# Minibinder designs against the transcriptional regulator YqjI

The target is the transcriptional regulator YqjI from Bacillota, possibly just one domain of it.

Target sequence: MAIEMFKRGSVEMLALLILNEDDAHGYRIVQEIKDRSDGRLIIKEGSLYPILYKLSDDGYIISQEDISETKLGRKRIRVIYSITPKGREHLIQLKEEYDIVHDSIRCIFERSKSL

Starting binder sequence: SWDEAFERFEERFDAFIDDYDDLRELLRGTDDDDDEIDEIIERLDRIFFEKIRVFFDFRRFIERARD

Backbone model:
């Protein structure tokens, strides 16, 4: 399954990338990844939220409560996420590592005569 | 063994994630712009966040016990 190959490290990198542009709720991160990939990368909230929790626990992002009201007049509490300076450094490292692997694989394919 | 118990704990958490995603998708449904559904999803998310916290607390406990 593509999501297994797209696991932890890639989703972590993409979440940090989106948060590096602007603070966001988790549902917004999911939607941005889907939209920017033209629907090719679909991450469910159940897969994303544990990753965001670990990123926060490691100090790469912070989470804050965002309080508003519903039409029913109840308090609506959602979590908004922000990247930290440590998170930006981590994003850069993840992108560099990804590029090295991607370029290496691409080089291997280019040297194959079967494609 | 600790390794076996840890593996089963993670498998149960993965199953919980699947159940959360299934329920969330069912509640969101099609084009239902319903504030009551939105509120139910918010409460479900808060429950899920608490389960995530407990999972990571227990995982750290197990990892320290193995060392």
């Amino acid at each position: 399954m593509a999501i297994e190959m797209f696991k932890r490290g890639s989703v972590e990198m993409l979440a940090l990338l989106i948060l590096n542009e602007d603070d966001a709720h988790g549902y917004r991160i999911v939607q941005e990844i889907k939209d920017r990939s033209d629907g090719r990368l679909i991450i469910k909230e159940g897969s994303l939220y544990p990753i965001l929790y670990k990123l926060s626990d490691d100090g790469y992002i912070i989470s804050q409560e965002d309080i508003s009201e519903t039409k029913l007049g109840r308090k609506r509490i959602r979590v908004i996420y922000s990247i930290t300076p440590k998170g930006r450094e981590h994003l850069i490292q993840l992108k560099e590592e990804y590029d090295i692997v991607h370029d290496s694989i691409r080089c291997i394919f280019e040297r194959s005569k079967s494609l | 063994s600790w390794d076996e118990a840890f593996e089963r704990f993670e498998e149960r958490f993965d199953a919980f994630i699947d159940d959360y995603d299934d329920l969330r998708e069912l509640l969101r449904g099609t084009d239902d712009d319903d504030d009551e559904i939105d509120e139910i999803i918010e409460r479900l998310d808060r429950i899920f966040f608490e389960k995530i916290r407990v999972f990571f607390d227990f995982r750290r406990f197990i990892e320290r016990a193995r060392d």

Every structure and outcome here is a computational prediction assessed at the binding interface, not a measurement.

## The surface around target Gly46

Design 1 makes the replacement D21G, which pushes predicted binding sharply downward. In helix 1 of the starting binder, Asp21 rests against target Lys44 and hydrogen-bonds to the backbone of target Gly46. The variant has no reliable docked position. Glycine offers no side chain for either contact and tends to loosen helices, and both effects may contribute. The starting sequence remains the working design.

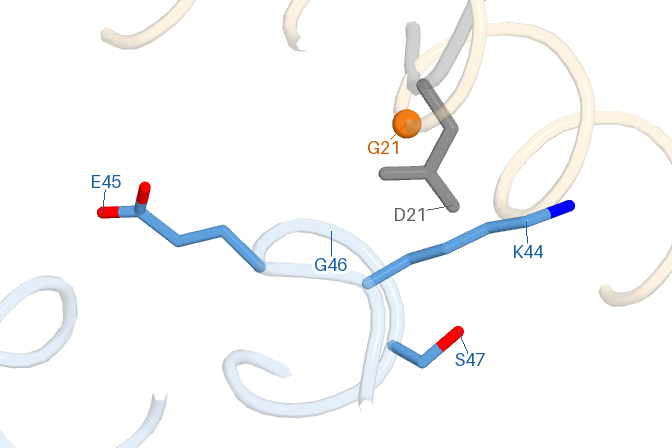
D21G near target Lys44, Glu45, Gly46 and Ser47, with the old side chain gray, the new one orange and target residues blue. In every panel, a dashed line is a polar contact in that particular model; some don't hold up in repeat predictions, and the text doesn't count them.

Design 2, Y20L/F48S/I52V, is predicted to bind far more weakly. Binder Tyr20 in helix 1, with Phe48 and Ile52 in helix 2, together covers target Glu45, Gly46, Tyr49, Pro50 and Tyr53. All three side chains shrink, and the complex becomes uncertain. Lost nonpolar coverage is the likely cause, though no single replacement can be blamed.

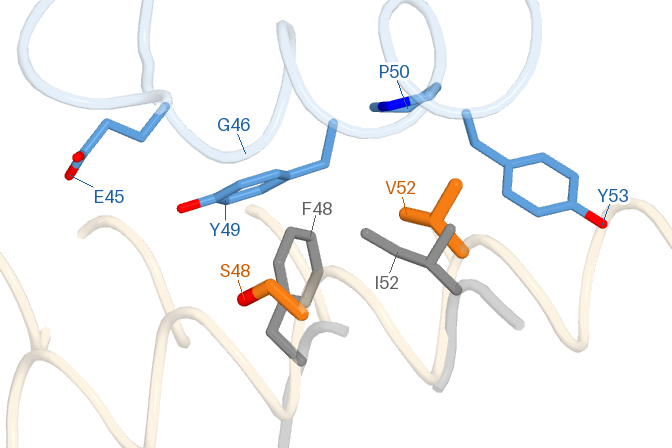
I52V and F48S beside target Glu45, Gly46, Tyr49, Pro50 and Tyr53.

## Helix 2, from target Tyr53 to the strands

Per the model, R53M in design 3 severely impairs recognition of the target. Binder Arg53, in helix 2, lies against the ring of target Tyr53. Methionine is similarly long, yet the binder no longer docks convincingly. Arginine's flat, charged tip may suit the ring better, but this contact alone does not explain so large a drop.

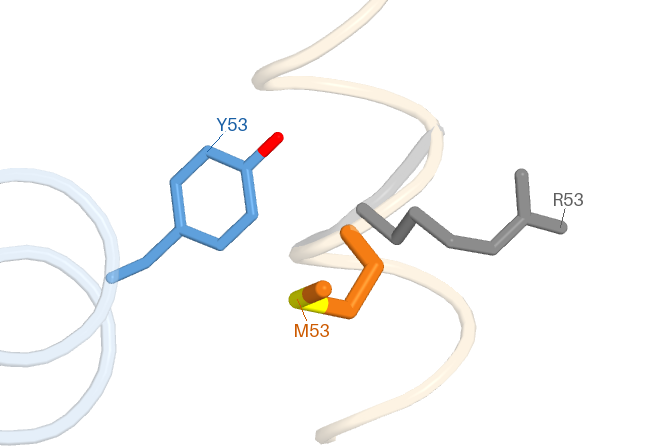
R53M next to target Tyr53.

What design 4, F13W/D35F/R53E, does to predicted binding is weaken it greatly. Binder Phe13 in helix 1 sits on target Pro50, Asp35 at the start of helix 2 only grazes target Lys71, and Arg53 meets target Tyr53. The variant adds bulk at the first two positions and reverses the charge at the third. With no dependable structure, these effects cannot be separated.

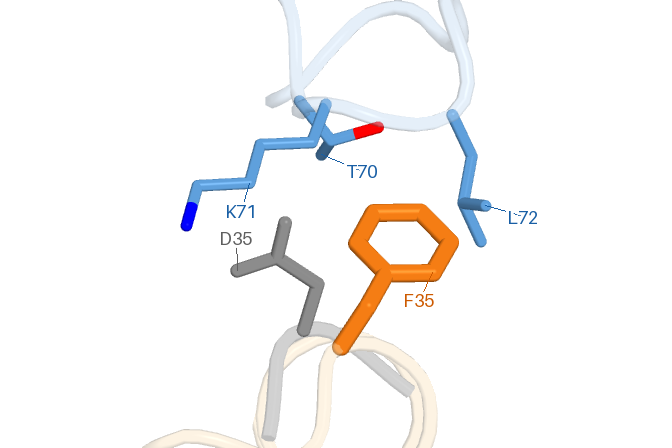
D35F by target Thr70, Lys71 and Leu72, with the variant overlaid on the working design's pose.

Design 5, D35N/E42L/R60V, shows a steep decline in predicted affinity. It removes three charges along binder helix 2: Asp35 near target Lys71, Glu42 against target Arg76, and Arg60, which forms a salt bridge with target Asp57. No clear binding mode emerges. Each of these charges faces an opposite one, so weaker electrostatic attraction is a plausible cause.

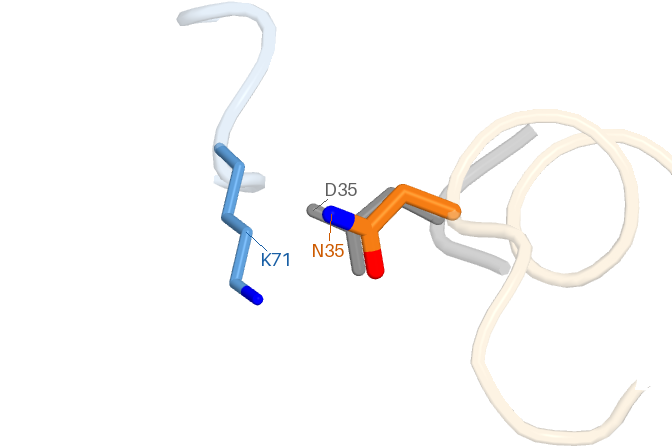
D35N near target Lys71, with the variant superposed on the working design's pose.

Design 6, F49Y/R53V/R60K, pushes modelled binding plainly downward, although the binder still docks. Binder Phe49 touches target Tyr49 and Val79; as tyrosine it keeps the former but trades Val79 for Tyr53. Binder Val53 still meets target Tyr53, so arginine is not essential for that contact, and Lys60 preserves the bridge to target Asp57.

Elsewhere, binder Glu42 gains a salt bridge to target Arg78, and binder Asp57 a hydrogen bond to target Tyr53. Against that, the binder's Phe13 leaves Pro50, its Tyr20 leaves Tyr49, its Asp38 loses a bridge to Arg76, and its Asp21 nears the like charge of Glu45. The new polar contacts apparently do not make up for these changes.

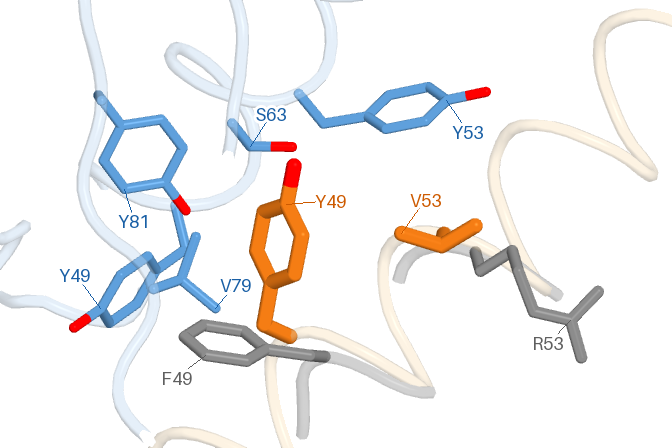
F49Y and R53V among target Tyr49, Tyr53, Ser63, Val79 and Tyr81.

## Target Glu45, Tyr49 and nearby sites

All told, design 7, R24H/E39Y/F48W, is expected to bind much more weakly. Binder Arg24 in helix 1 forms a salt bridge with target Glu45, and Glu39 in helix 2 forms one with target Arg74. Neither mostly neutral histidine nor tyrosine is suited to keeping such a bridge, and tryptophan may crowd the site where Phe48 covers target Gly46, Tyr49 and Pro50. The predicted complex is too uncertain to show which matters.

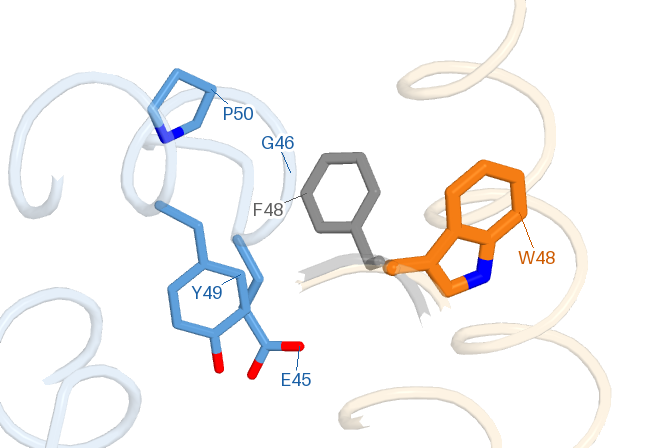
F48W beside target Glu45, Gly46, Tyr49 and Pro50.

In design 8, R24I/E42M/R46F, the model finds recognition badly impaired. Nonpolar side chains replace the binder charges that face target Glu45 and Arg76, along with Arg46 in helix 2, which only brushes target Ile77. The binder finds no trustworthy placement. Losing the Arg24 salt bridge is again a candidate cause, but it is not isolated here.

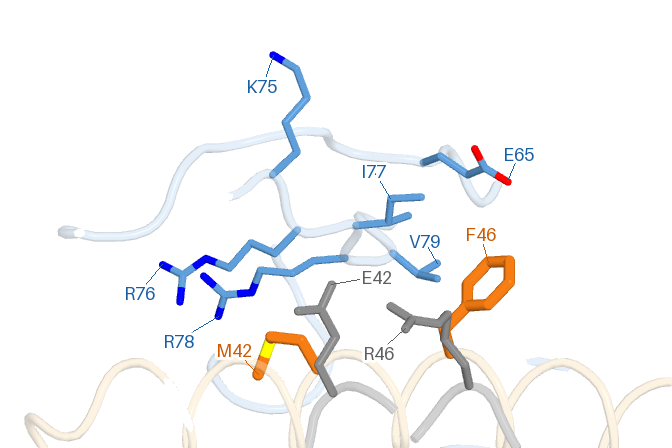
E42M and R46F near target Glu65, Lys75, Arg76, Ile77, Arg78 and Val79.

What D21N does to predicted binding in design 9 is leave it about as is. Binder Asn21 keeps aspartate's contact with target Lys44 and its hydrogen bond to the Gly46 backbone, and also rests against Gly46. The binder's Arg24, Glu42 and Phe48 lose packing against Glu45, Arg76 and Pro50, respectively. Set beside D21G, this suggests that position 21 needs a small hydrogen-bonding side chain more than a charge. The working design keeps aspartate.

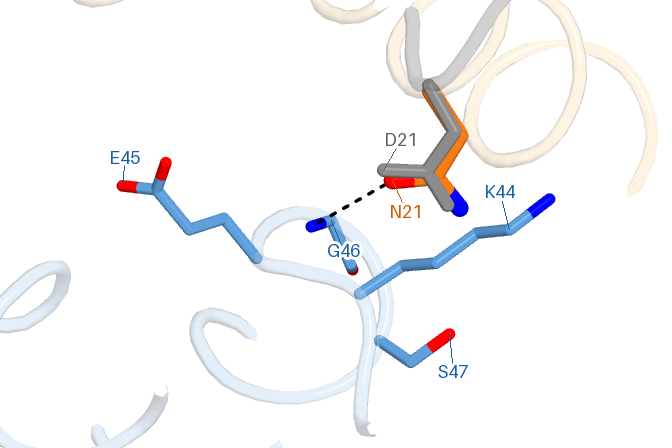
D21N next to target Lys44, Glu45, Gly46 and Ser47.

For design 10, D45A, predicted affinity falls far below that of the working design. Binder Asp45, in helix 2, makes only marginal contact with target Tyr49, yet with alanine there the docking is unreliable. The contacts do not account for this sensitivity.

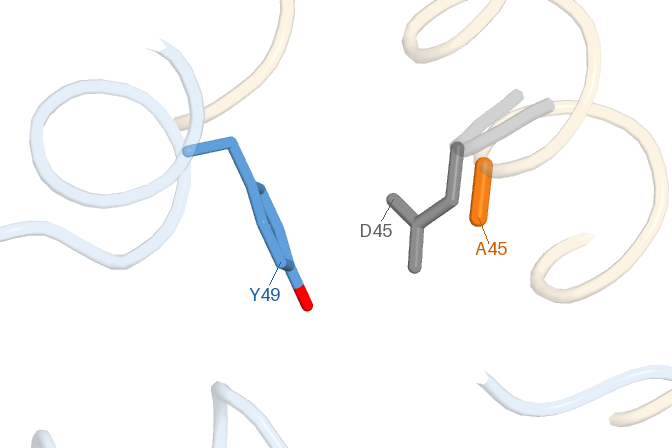
D45A near target Tyr49.

In design 11, R24A likewise drives computed binding steeply downward. Binder Arg24 both lies along target Glu45 and pairs with its carboxylate. Alanine has neither the reach nor the charge, and no credible complex forms. This lone replacement supports a real role for the arginine, and could by itself account for designs 7 and 8.

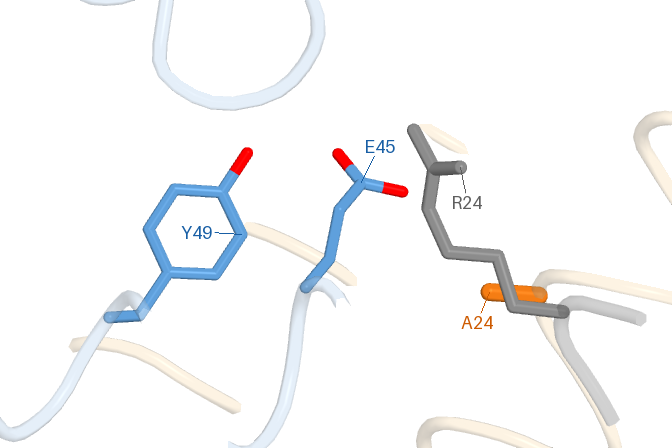
R24A beside target Glu45 and Tyr49.

## The target's basic strands and loop

Design 12, the E42D variant, is predicted to bind more strongly. Binder Glu42 lies against target Arg76 without forming a salt bridge, whereas Asp42 keeps the contact and adds the bridge. The shorter side chain seems to place its carboxylate better. Binder Asp35 also gains a hydrogen bond to the backbone of target Lys71, while Asp21 moves near the like charge of target Glu45. This becomes the working design.

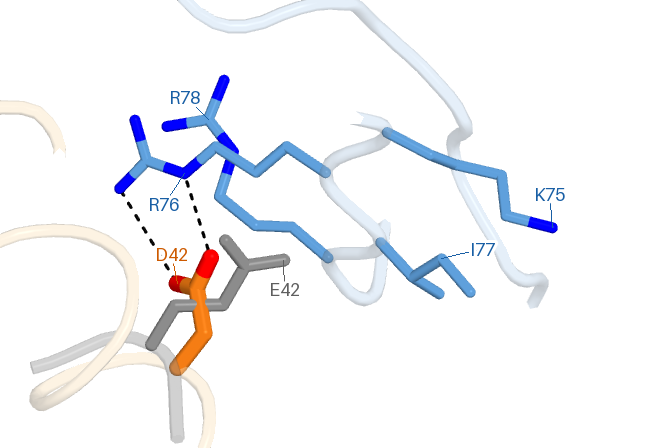
E42D with target Lys75, Arg76, Ile77 and Arg78.

Per the model, adding D38L in design 13 greatly impairs recognition. Binder Asp38, one helical turn from Asp42, also touches and forms a salt bridge with target Arg76. Leu38 lies against target Thr70 and Arg76 but cannot pair with the charge. Binder Asp35 loses its bond to the Lys71 backbone and Arg24 its packing on Glu45, although the Asp21 repulsion eases. In this setting, nonpolar contact appears a poor exchange for the lost polar ones, and Asp38 stays.

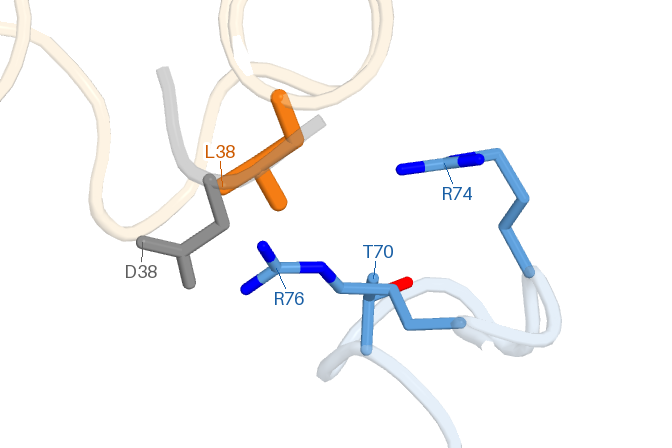
D38L beside target Thr70, Arg74 and Arg76.

Design 14, R24N/D35T/D45V, weakens predicted binding drastically. In the working design, binder Asp35 nestles against target Thr70, Lys71 and Leu72, hydrogen-bonding to Thr70 and to the backbone of the other two. Threonine may not reproduce that network, and the variant's placement is unresolved. However, Arg24 (facing target Glu45) and Asp45 (near target Tyr49) have each proved sensitive alone, so little can be concluded about position 35.

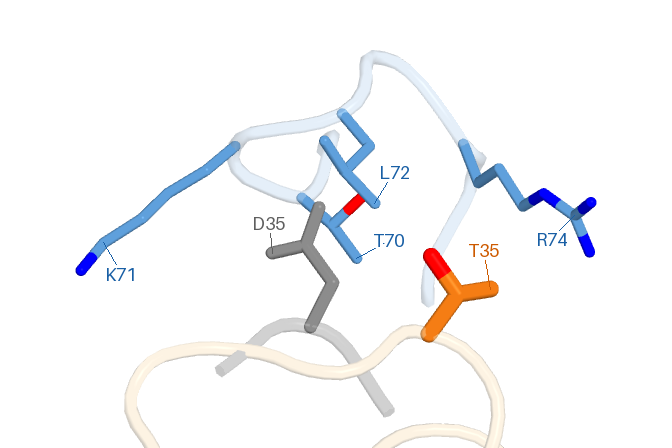
D35T near target Thr70, Lys71, Leu72 and Arg74.

Design 15, E39L, brings an improvement in predicted affinity over the working design. Binder Glu39 touches and forms a salt bridge with target Arg74. Leu39 rests on both Arg74 and Thr70, while binder Glu36 takes over the bridge and Asp42 gains contact with target Arg78. Binder Asp35 loses its packing on Lys71, and Phe56 on Pro50. Leucine probably helps by covering the arginine's nonpolar stem while a neighbor satisfies its charge. E39L joins E42D in the working design.

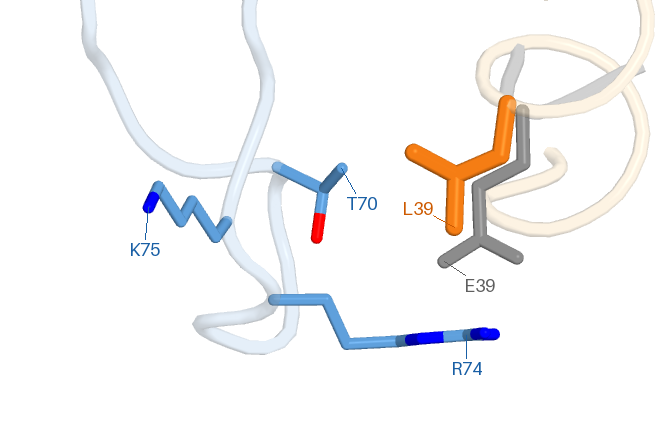
E39L against target Thr70, Arg74 and Lys75.

Design 16, I17A/D38L/I62V, pushes predicted binding upward. In binder helix 1, Ala17 keeps isoleucine's contact with target Gly46, and Phe13 regains contact with target Pro50, perhaps because the smaller residue lets the helix settle closer. Leu38 gives up the salt bridge to target Arg76 but still lies against it, leaving Asp42 to pair with the charge. Position 62, in helix 2, has no steady target contact before or after.

D38L alone was strongly unfavorable in design 13, so its effect may depend on Leu39 or the accompanying replacements, or they may simply outweigh it. None can be credited individually, and all three are carried forward.

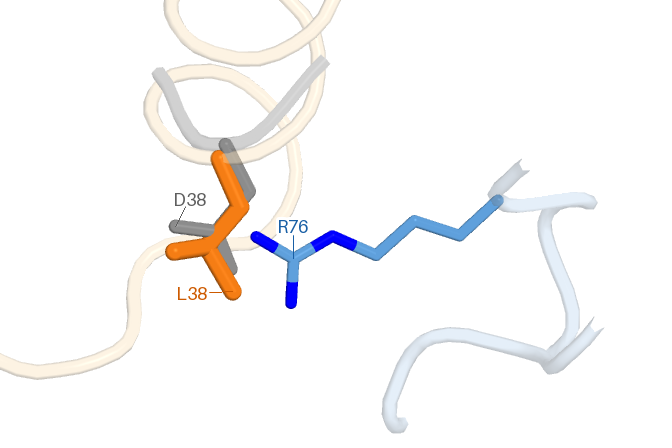
D38L next to target Arg76.

## The whole interface

Design 16 is the best overall. It carries I17A/D38L/E39L/E42D/I62V, has a confidently modelled interface, and is predicted to bind far more strongly than the starting design.

Final binder sequence: SWDEAFERFEERFDAFADDYDDLRELLRGTDDDDDEILLIIDRLDRIFFEKIRVFFDFRRFVERARD

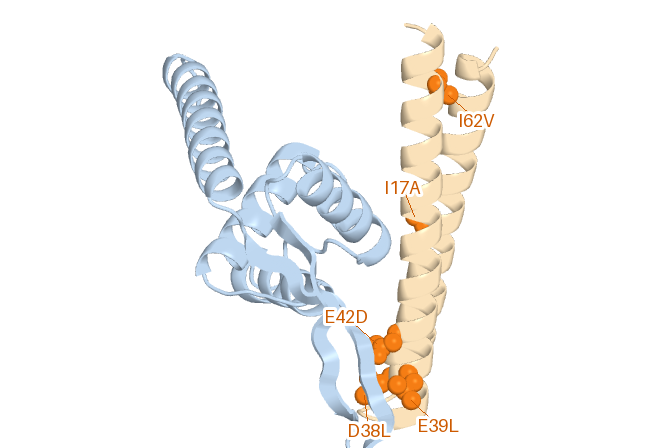
The final complex, with the target pale blue, the binder pale orange and side chains that differ from the start as orange spheres.

The predictions favor broad nonpolar coverage of target Gly46, Tyr49, Pro50 and Tyr53, supplied by binder Phe13, Tyr20, Phe48, Phe49, Ile52 and Phe56, with alanine sufficient at 17. Around this patch they favor Arg24 for target Glu45, aspartate or asparagine at 21 for the Gly46 backbone, and Arg53 on target Tyr53. Arginine or lysine at 60 can pair with target Asp57, and Asp45 is worth keeping although its role is unexplained.

Along the basic strands and loop, the favored arrangement combines acids with nonpolar cover. Binder Asp42 pairs with target Arg76, Glu36 with Arg74 and Asp33 with Lys71, while Asp35 hydrogen-bonds to Thr70 and the Leu72 backbone. Leucine suits position 39, but at 38 it is supported only in the final combination.

The predictions argue against glycine at 21, methionine at 53, replacing Arg24 or Asp45, shrinking several central nonpolar residues together, and removing several complementary charges at once.